# Designing a minibinder around a toxin's terminal phenylalanine

A phenylalanine closes the chain of this target, a type II toxin-antitoxin system PemK/MazF family toxin from Actinomycetes. Its ring lies just past a helix, in a site that also spans hydrophobic strands and several loops. Every structure and binding effect described here is computed, not measured.

Target sequence: MTVTVKRGEIWRACVPYNEDPANGKERFVVVLGASPQGREEDEVVLVAPITSFGDGGRCRNGDVPILNWRNVTGLNKASWIRARRVWGANPNALVGSSPAGSVETGTMDQVLATIAEFF

Starting minibinder, 93 residues: MKTVVEAFRDVINLILSKELYTKEDYKKIKKGFKELLEAVEEYLKNNPDLTEEEKKILKDFKEFLKEVIKSEYNPSKAFSFFRSIEELRKILQ

The two are predicted to dock like this:
């Protein structure tokens, strides 16, 4: 099955627990890029996690606000992209057949700049 | 010859320059990884005072780069590169 994603799309993703990979937690992520659809072991979606800084969390250096969060299905509060927490996810971790929304181009430009300056 | 920091940053920018990573893009990424490997090898040679832990981190990273460079196409493997940023940043300052 093929999942087509574009940079800037926001998806729910099931992220396995390190210690219990048969179970996981759904997180919102923003897509930075993807390999073409191919064999499962070769495919990757480059993503950054989204957080609302619930209990005990706080905005950190490198967190980018999602200004249009109200337009993203399922985001119920002000939310930030954790641009310094990038990883490659299996496309099958993305939930559903369509994104919850997309970030604005200016927000994505900020994310990309933040990742480039981190090192 | 690029420093490790310069070579690392160039790879990040190359990966982020595209939204869709074709086999042609993968070849360019591998070229960046080759430059990074050369920089890491030079750094190890020029910094004999590294701790054994620091040397292990850099040598493991070297082996990772070699594995990606040998592959024809494995973006899933290559993009685990981002997991190394924090650890390497601490060593390289």

The binder meets the site with helix 1, the following loop and helix 4. Each variant carries replacements in the binder and is compared with the parent sequence, the best design up to that point.

## 1. V5I, R9A and F79V

What do V5I, R9A and F79V do to the strength of the complex?

Prediction: They weaken it greatly, leaving no reliable binding pose.

In the parent, V5 grazes target F119, R9 hydrogen-bonds to that residue's backbone, and F79 rests against target V44 and L46. Alanine cannot make the hydrogen bond and valine has less reach than phenylalanine, so either loss could contribute.

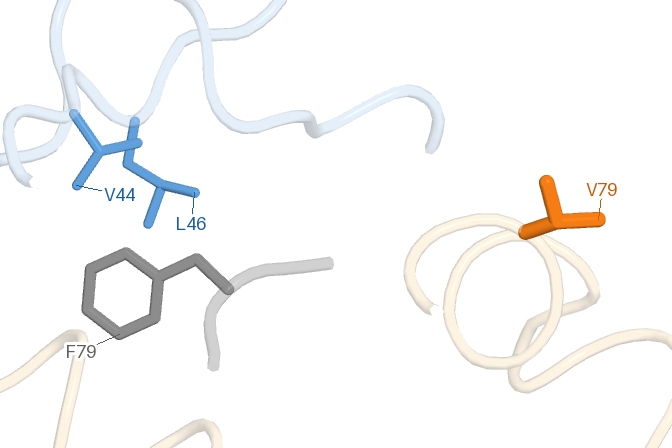
F79V is overlaid on the parent's pose near target V44 and L46, with the old side chain gray, the new one orange and target residues blue. Each close-up shows one of several predicted models, with close polar atoms joined by dashes; the text follows the consensus of the predictions, so the two can differ.

## 2. N13K and S76A

Do N13K and S76A undermine what the parent does well?

Prediction: No, they build on it, and this variant becomes the parent sequence.

Binder position 13 only brushes target A116 either way. In helix 4, S76 lies against target D42, whereas A76 meets target V44, and binder Y73 picks up D42. Alanine suits both a helix and a nonpolar neighbor, which may help, though its effect is not isolated.

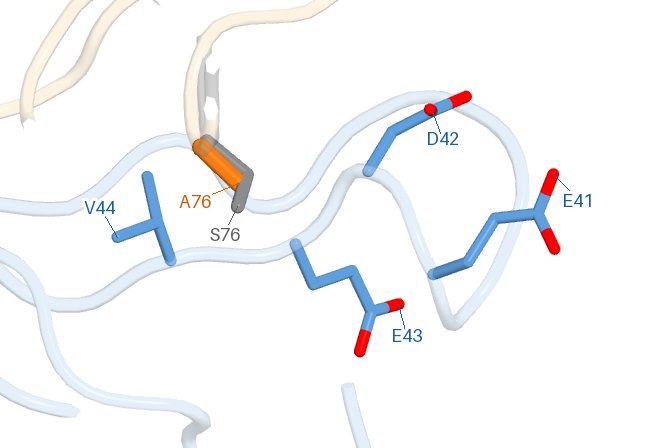
S76A is shown with target D42, E43 and V44.

## 3. R9K, F79M and R89H

Is binding increased, decreased or unchanged by R9K, F79M and R89H?

Prediction: Increased. All three pass into the parent sequence.

K9 lies against target F119, as R9 does in the parent. M79 keeps the contacts with target V44 and L46, while H89 stays on target F118 and F119 but lacks arginine's hydrogen bond to the F118 backbone. Flexible methionine may fit the hydrophobic patch more comfortably, but these similar contacts do not explain the gain.

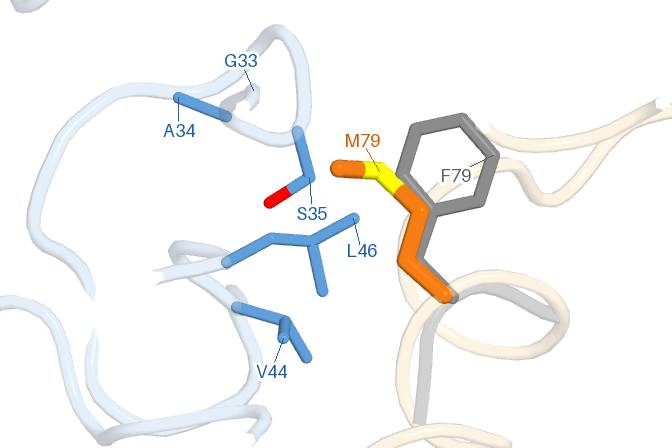
F79M appears with target V44 and L46, the old binder overlaid on the new pose.

## 4. L16E, E19R and I85M

How do L16E, E19R and I85M affect the strength of the complex?

Prediction: They weaken it sharply, and no dependable pose emerges.

The parent's L16 nestles against target L112 and I115, its E19 against target R7, and its I85 against target F119. Glutamate would bring charge to a hydrophobic patch, and R19 would face another arginine. Both are plausible penalties, while methionine is a chemically milder change.

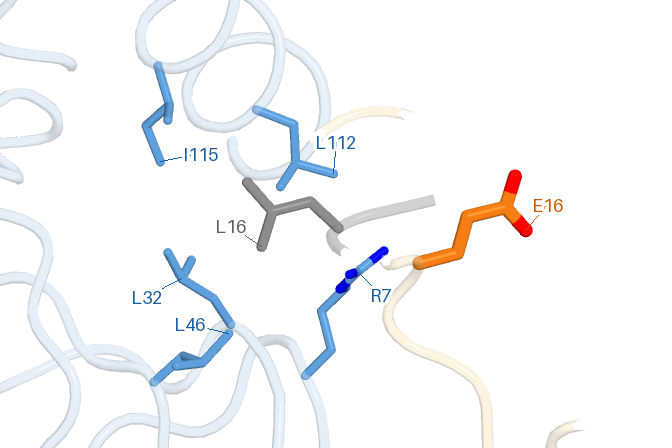
L16E is overlaid on the parent's pose near target R7, L112 and I115.

## 5. R83P and E86D

Do R83P and E86D compromise the parent's hold on the target?

Prediction: Yes, severely. The variant has no convincing pose.

Binder R83 has no persistent target contact, but it sits within helix 4, where proline would interrupt backbone hydrogen bonding and could displace neighboring side chains. Binder E86 forms a salt bridge with target R85 that the shorter aspartate might struggle to keep.

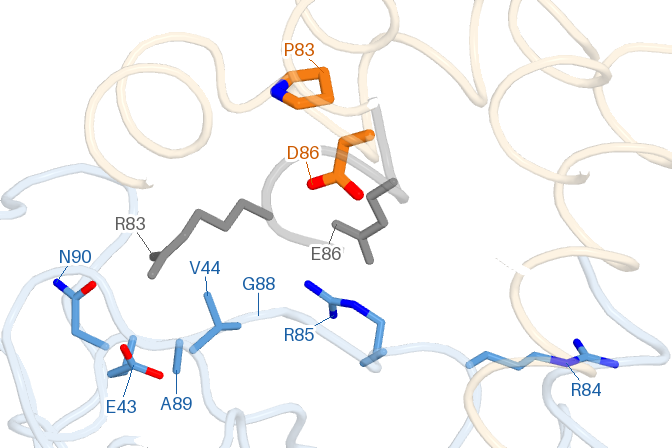
E86D and R83P are overlaid on the parent's pose near target V44, R84 and R85.

## 6. I12W and H89L

With I12W and H89L, does binding rise, fall or hold steady?

Prediction: It falls steeply, with no trustworthy pose.

In the parent, I12 and H89 both touch target F119 from different helices, and H89 also meets target F118. Tryptophan may be too bulky here, although exchanging histidine's ring for a branched leucine could also matter.

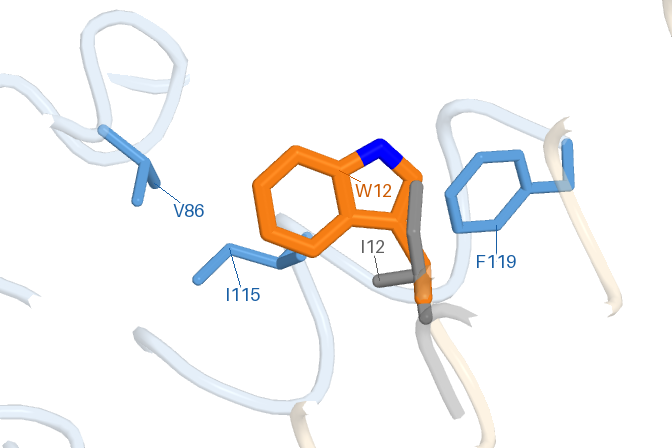
I12W is shown with target V86, I115 and F119.

## 7. A76I and F82L

What happens to the strength of the complex with A76I and F82L?

Prediction: It drops greatly, and the binder shifts position.

Where A76 only skims target D42, E43 and V44, I76 presses against V44 and L46. Binder F82 covers target L46 and V86, but L82 merely grazes R84 and V86. Binder M79 also leaves target V44, and binder L16 leaves target L112. Added bulk at 76 and reduced bulk at 82 may together unseat the binder.

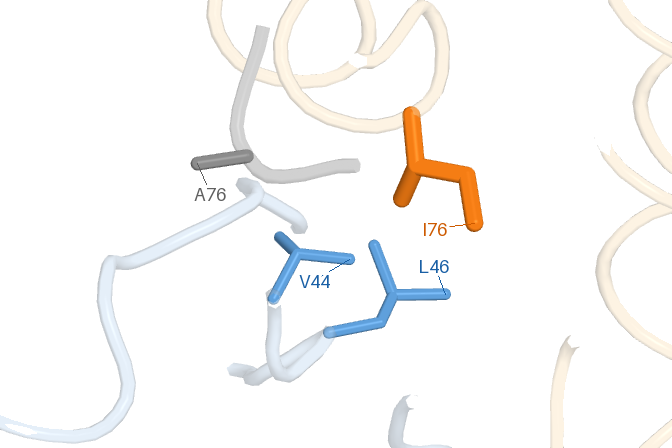
A76I appears with target V44 and L46, the old binder overlaid on the new pose.

## 8. F8Y, E19F and R83W

Do F8Y, E19F and R83W undercut the parent's fit?

Prediction: Yes, by a wide margin.

Y8 keeps phenylalanine's contact with target F119. E19 leans on target R7, while F19 spreads across target V5 to R7 and L32 to A34, forming a backbone hydrogen bond with A34. W83 newly reaches target W87. The broader contact does not explain the decline, though burying tyrosine's hydroxyl or losing an acid beside R7 might contribute.

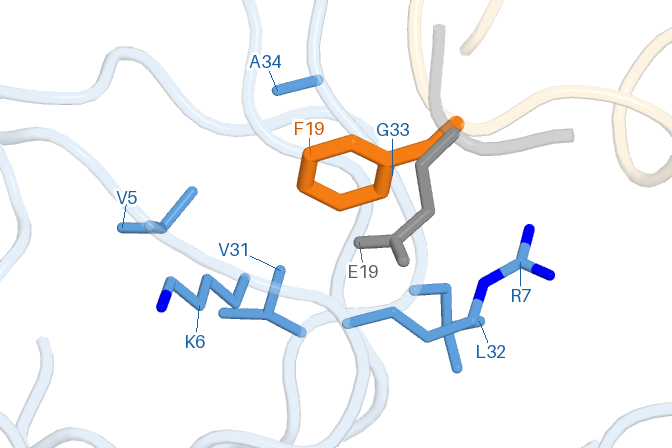
E19F is shown with target V5, K6, R7, L32, G33 and A34.

## 9. F82M and E86D

Do F82M and E86D increase binding, decrease it or leave it unchanged?

Prediction: They decrease it greatly.

M82 retains the contacts with target L46 and V86 and adds a backbone hydrogen bond with target G88. D86 only brushes target R85, so the salt bridge is gone. That loss may matter, or methionine may fill the space less well than a flat ring.

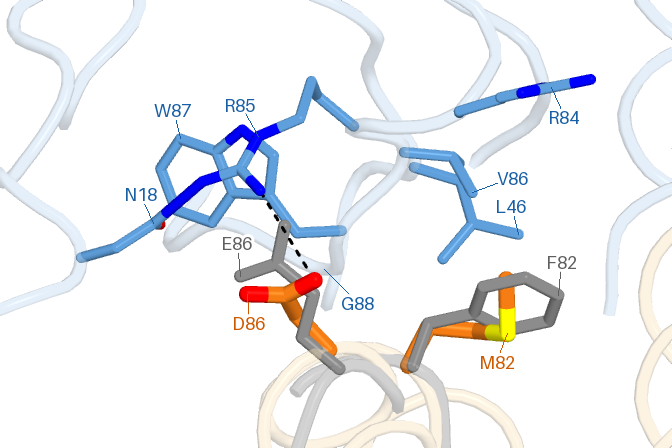
F82M and E86D are shown with target L46, R85, V86 and G88.

## 10. L16I, F82H and R83Q

What do L16I, F82H and R83Q do to the complex's strength?

Prediction: They weaken it drastically, and no pose is credible.

The parent's L16 fits against target L112 and I115, and isoleucine, branching nearer the backbone, would present a different shape. Histidine at 82 would bring polar atoms to target L46 and V86. R83 has no lasting contact to lose, so the other replacements are likelier causes.

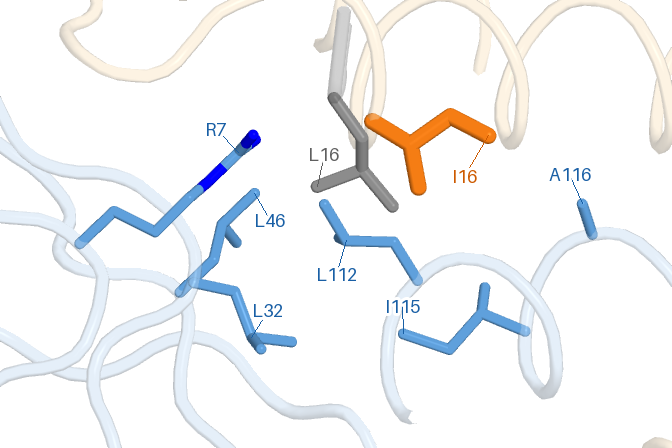
L16I is shown with target R7, L112 and I115.

## 11. A76N and R83W

Do A76N and R83W undermine the parent's interface?

Prediction: Yes, clearly, though not drastically.

Unlike the lightly touching alanine, N76 settles against target D42 and hydrogen-bonds to the backbones of D42 and E43. W83 again reaches target W87. These gains do not account for the result, but asparagine's new bonds may fail to repay the cost of shedding water.

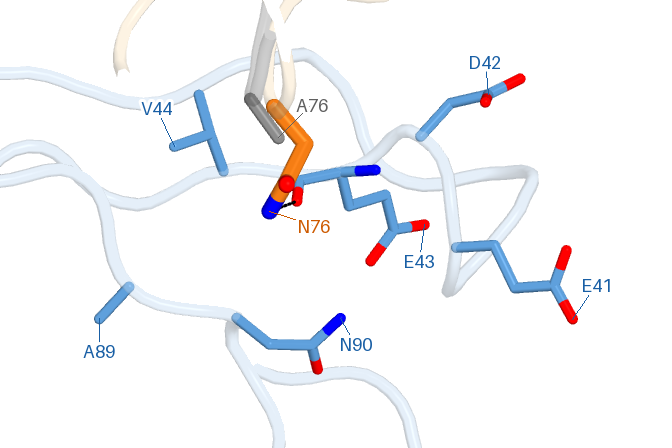
A76N appears with target D42, E43 and V44, the old binder overlaid on the new pose.

## 12. K18F and S84Y

Is binding higher, lower or the same with K18F and S84Y?

Prediction: Higher. Both replacements join the parent sequence.

In the loop, K18 hardly meets target R7, whereas F18 hydrogen-bonds to it through the backbone. Binder position 84 has no consistent contact before or after. Elsewhere, binder V5 gains target F119 and binder Y21 gains target V44, while the salt bridge from binder E86 disappears. The benefit may be indirect, perhaps from a better-seated loop or less positive charge near R7.

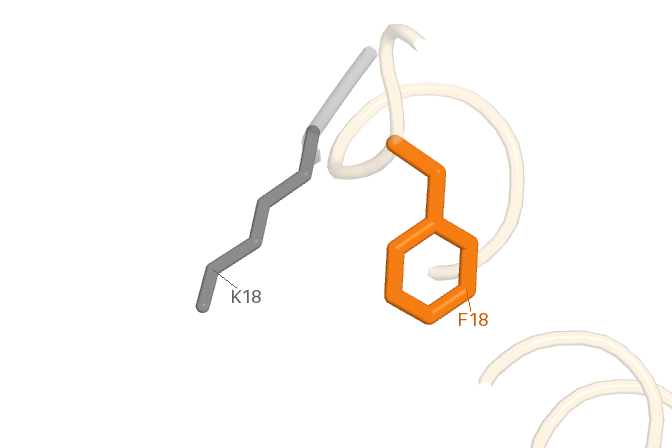
K18F is shown with no target residue close enough to draw.

## 13. L16F and N74Q

How does the strength of the complex respond to L16F and N74Q?

Prediction: It clearly weakens.

F16 keeps leucine's backbone bond to target R7 and its contacts with target L112 and I115, and extends to L32 and L46. Binder position 74 only skims target D42 either way. Binder Y21 loses target V44, so the larger ring may disturb neighboring packing.

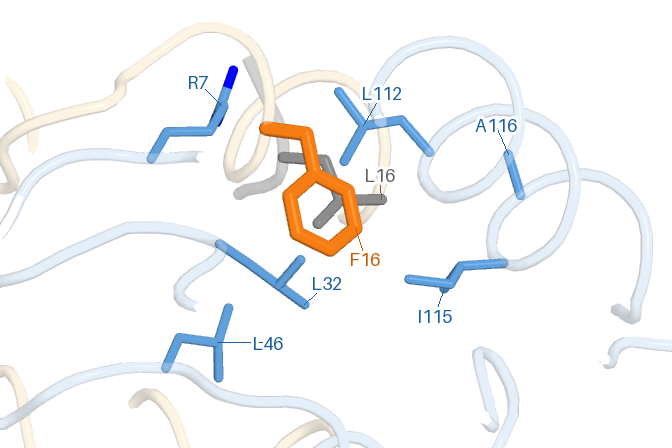
L16F is shown with target L32, L46, L112 and I115.

## 14. V5K and Y21H

Do V5K and Y21H erode what the parent achieves?

Prediction: Yes, substantially.

K5 still touches target F119. Y21 lies across target G33, A34, S35, V44 and L46, but H21 retains only the backbone hydrogen bond with A34. The smaller, more polar ring probably leaves that surface poorly covered, although lysine's charge could add to the cost.

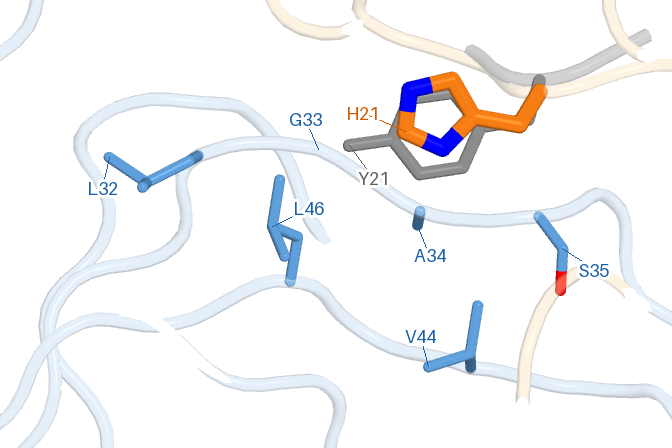
Y21H is shown with target G33, A34, S35, V44 and L46.

## 15. Y73V and L92A

Is binding increased, decreased or unchanged by Y73V and L92A?

Prediction: Greatly decreased.

Y73 lightly touches target S35, P36 and D42, while V73 grazes only D42. L92 rests on target F119, but A92 makes no stable contact. Binder Y21 again loses target V44. Shrinking both side chains likely loosens both ends of the interface.

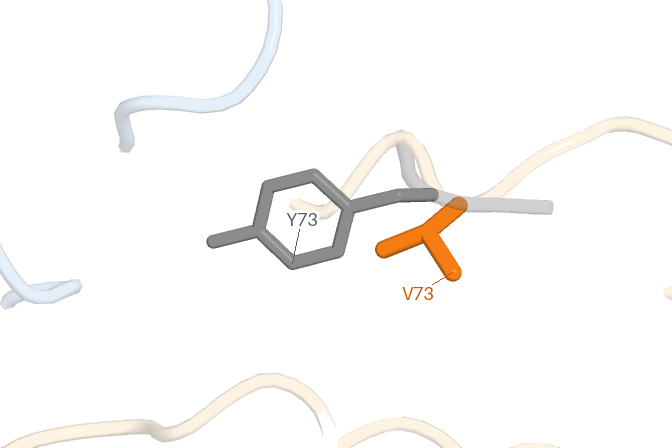
Y73V appears with the old binder overlaid on the new pose and no target residue close enough to draw.

## 16. Y21F, F82K and L88I

What do Y21F, F82K and L88I do to the strength of the complex?

Prediction: They weaken it greatly.

F21 preserves tyrosine's contacts. K82 abandons target L46 and V86 for W87, putting its positive charge near target R85. I88 loses leucine's contact with target F119, as do binder V5 and L92, although binder I12 and I85 gain it. Charge repulsion and disrupted packing are likelier explanations than the missing hydroxyl.

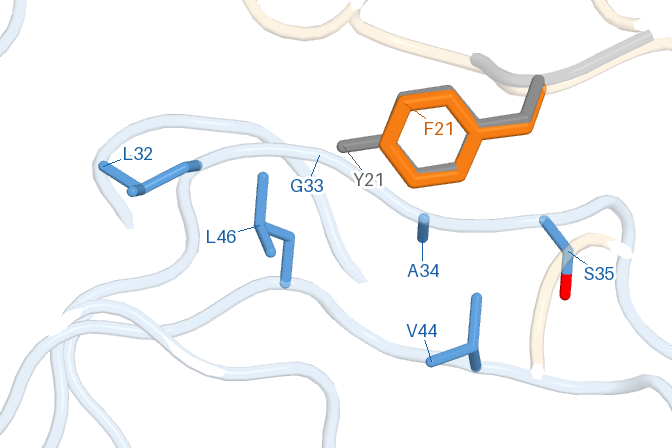
Y21F is shown with target G33, A34, S35, V44 and L46.

## What this target wants

The best design is variant 12, predicted to bind far better than the start, with a confidently modelled interface. It carries R9K, N13K, K18F, S76A, F79M, S84Y and R89H.

Final sequence: MKTVVEAFKDVIKLILSFELYTKEDYKKIKKGFKELLEAVEEYLKNNPDLTEEEKKILKDFKEFLKEVIKSEYNPAKAMSFFRYIEELHKILQ

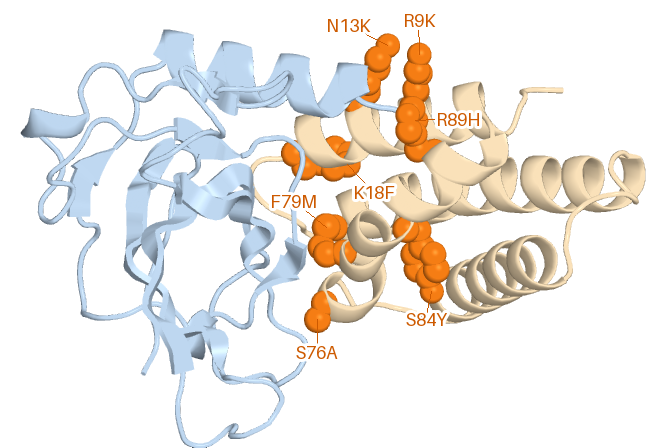
The final complex has the target in pale blue, the binder in pale orange and side chains that differ from the start as orange spheres.

The predictions favor enclosing target F119 with binder V5, F8, K9, L88, H89 and L92, a largely nonpolar collar. Nearby, the aliphatic I12, L16 and I85 cover target L112, I115 and F118.

On the strands, they favor a large aromatic ring at binder 21, methionine at 79 and phenylalanine at 82, which together cover target V44, L46 and V86. A small alanine suits position 76 beside target D42. The binder's loop supplies backbone hydrogen bonds to target R7 and A34, with E19 lying against R7.

Because replacements always come in groups, individual preferences remain inferences. The predictions discourage charge at binder 16 or 82, proline within helix 4, extra bulk at 12, 16 or 76, and smaller side chains at 21, 82 or 92. They favor keeping this close hydrophobic fit over simply adding contacts.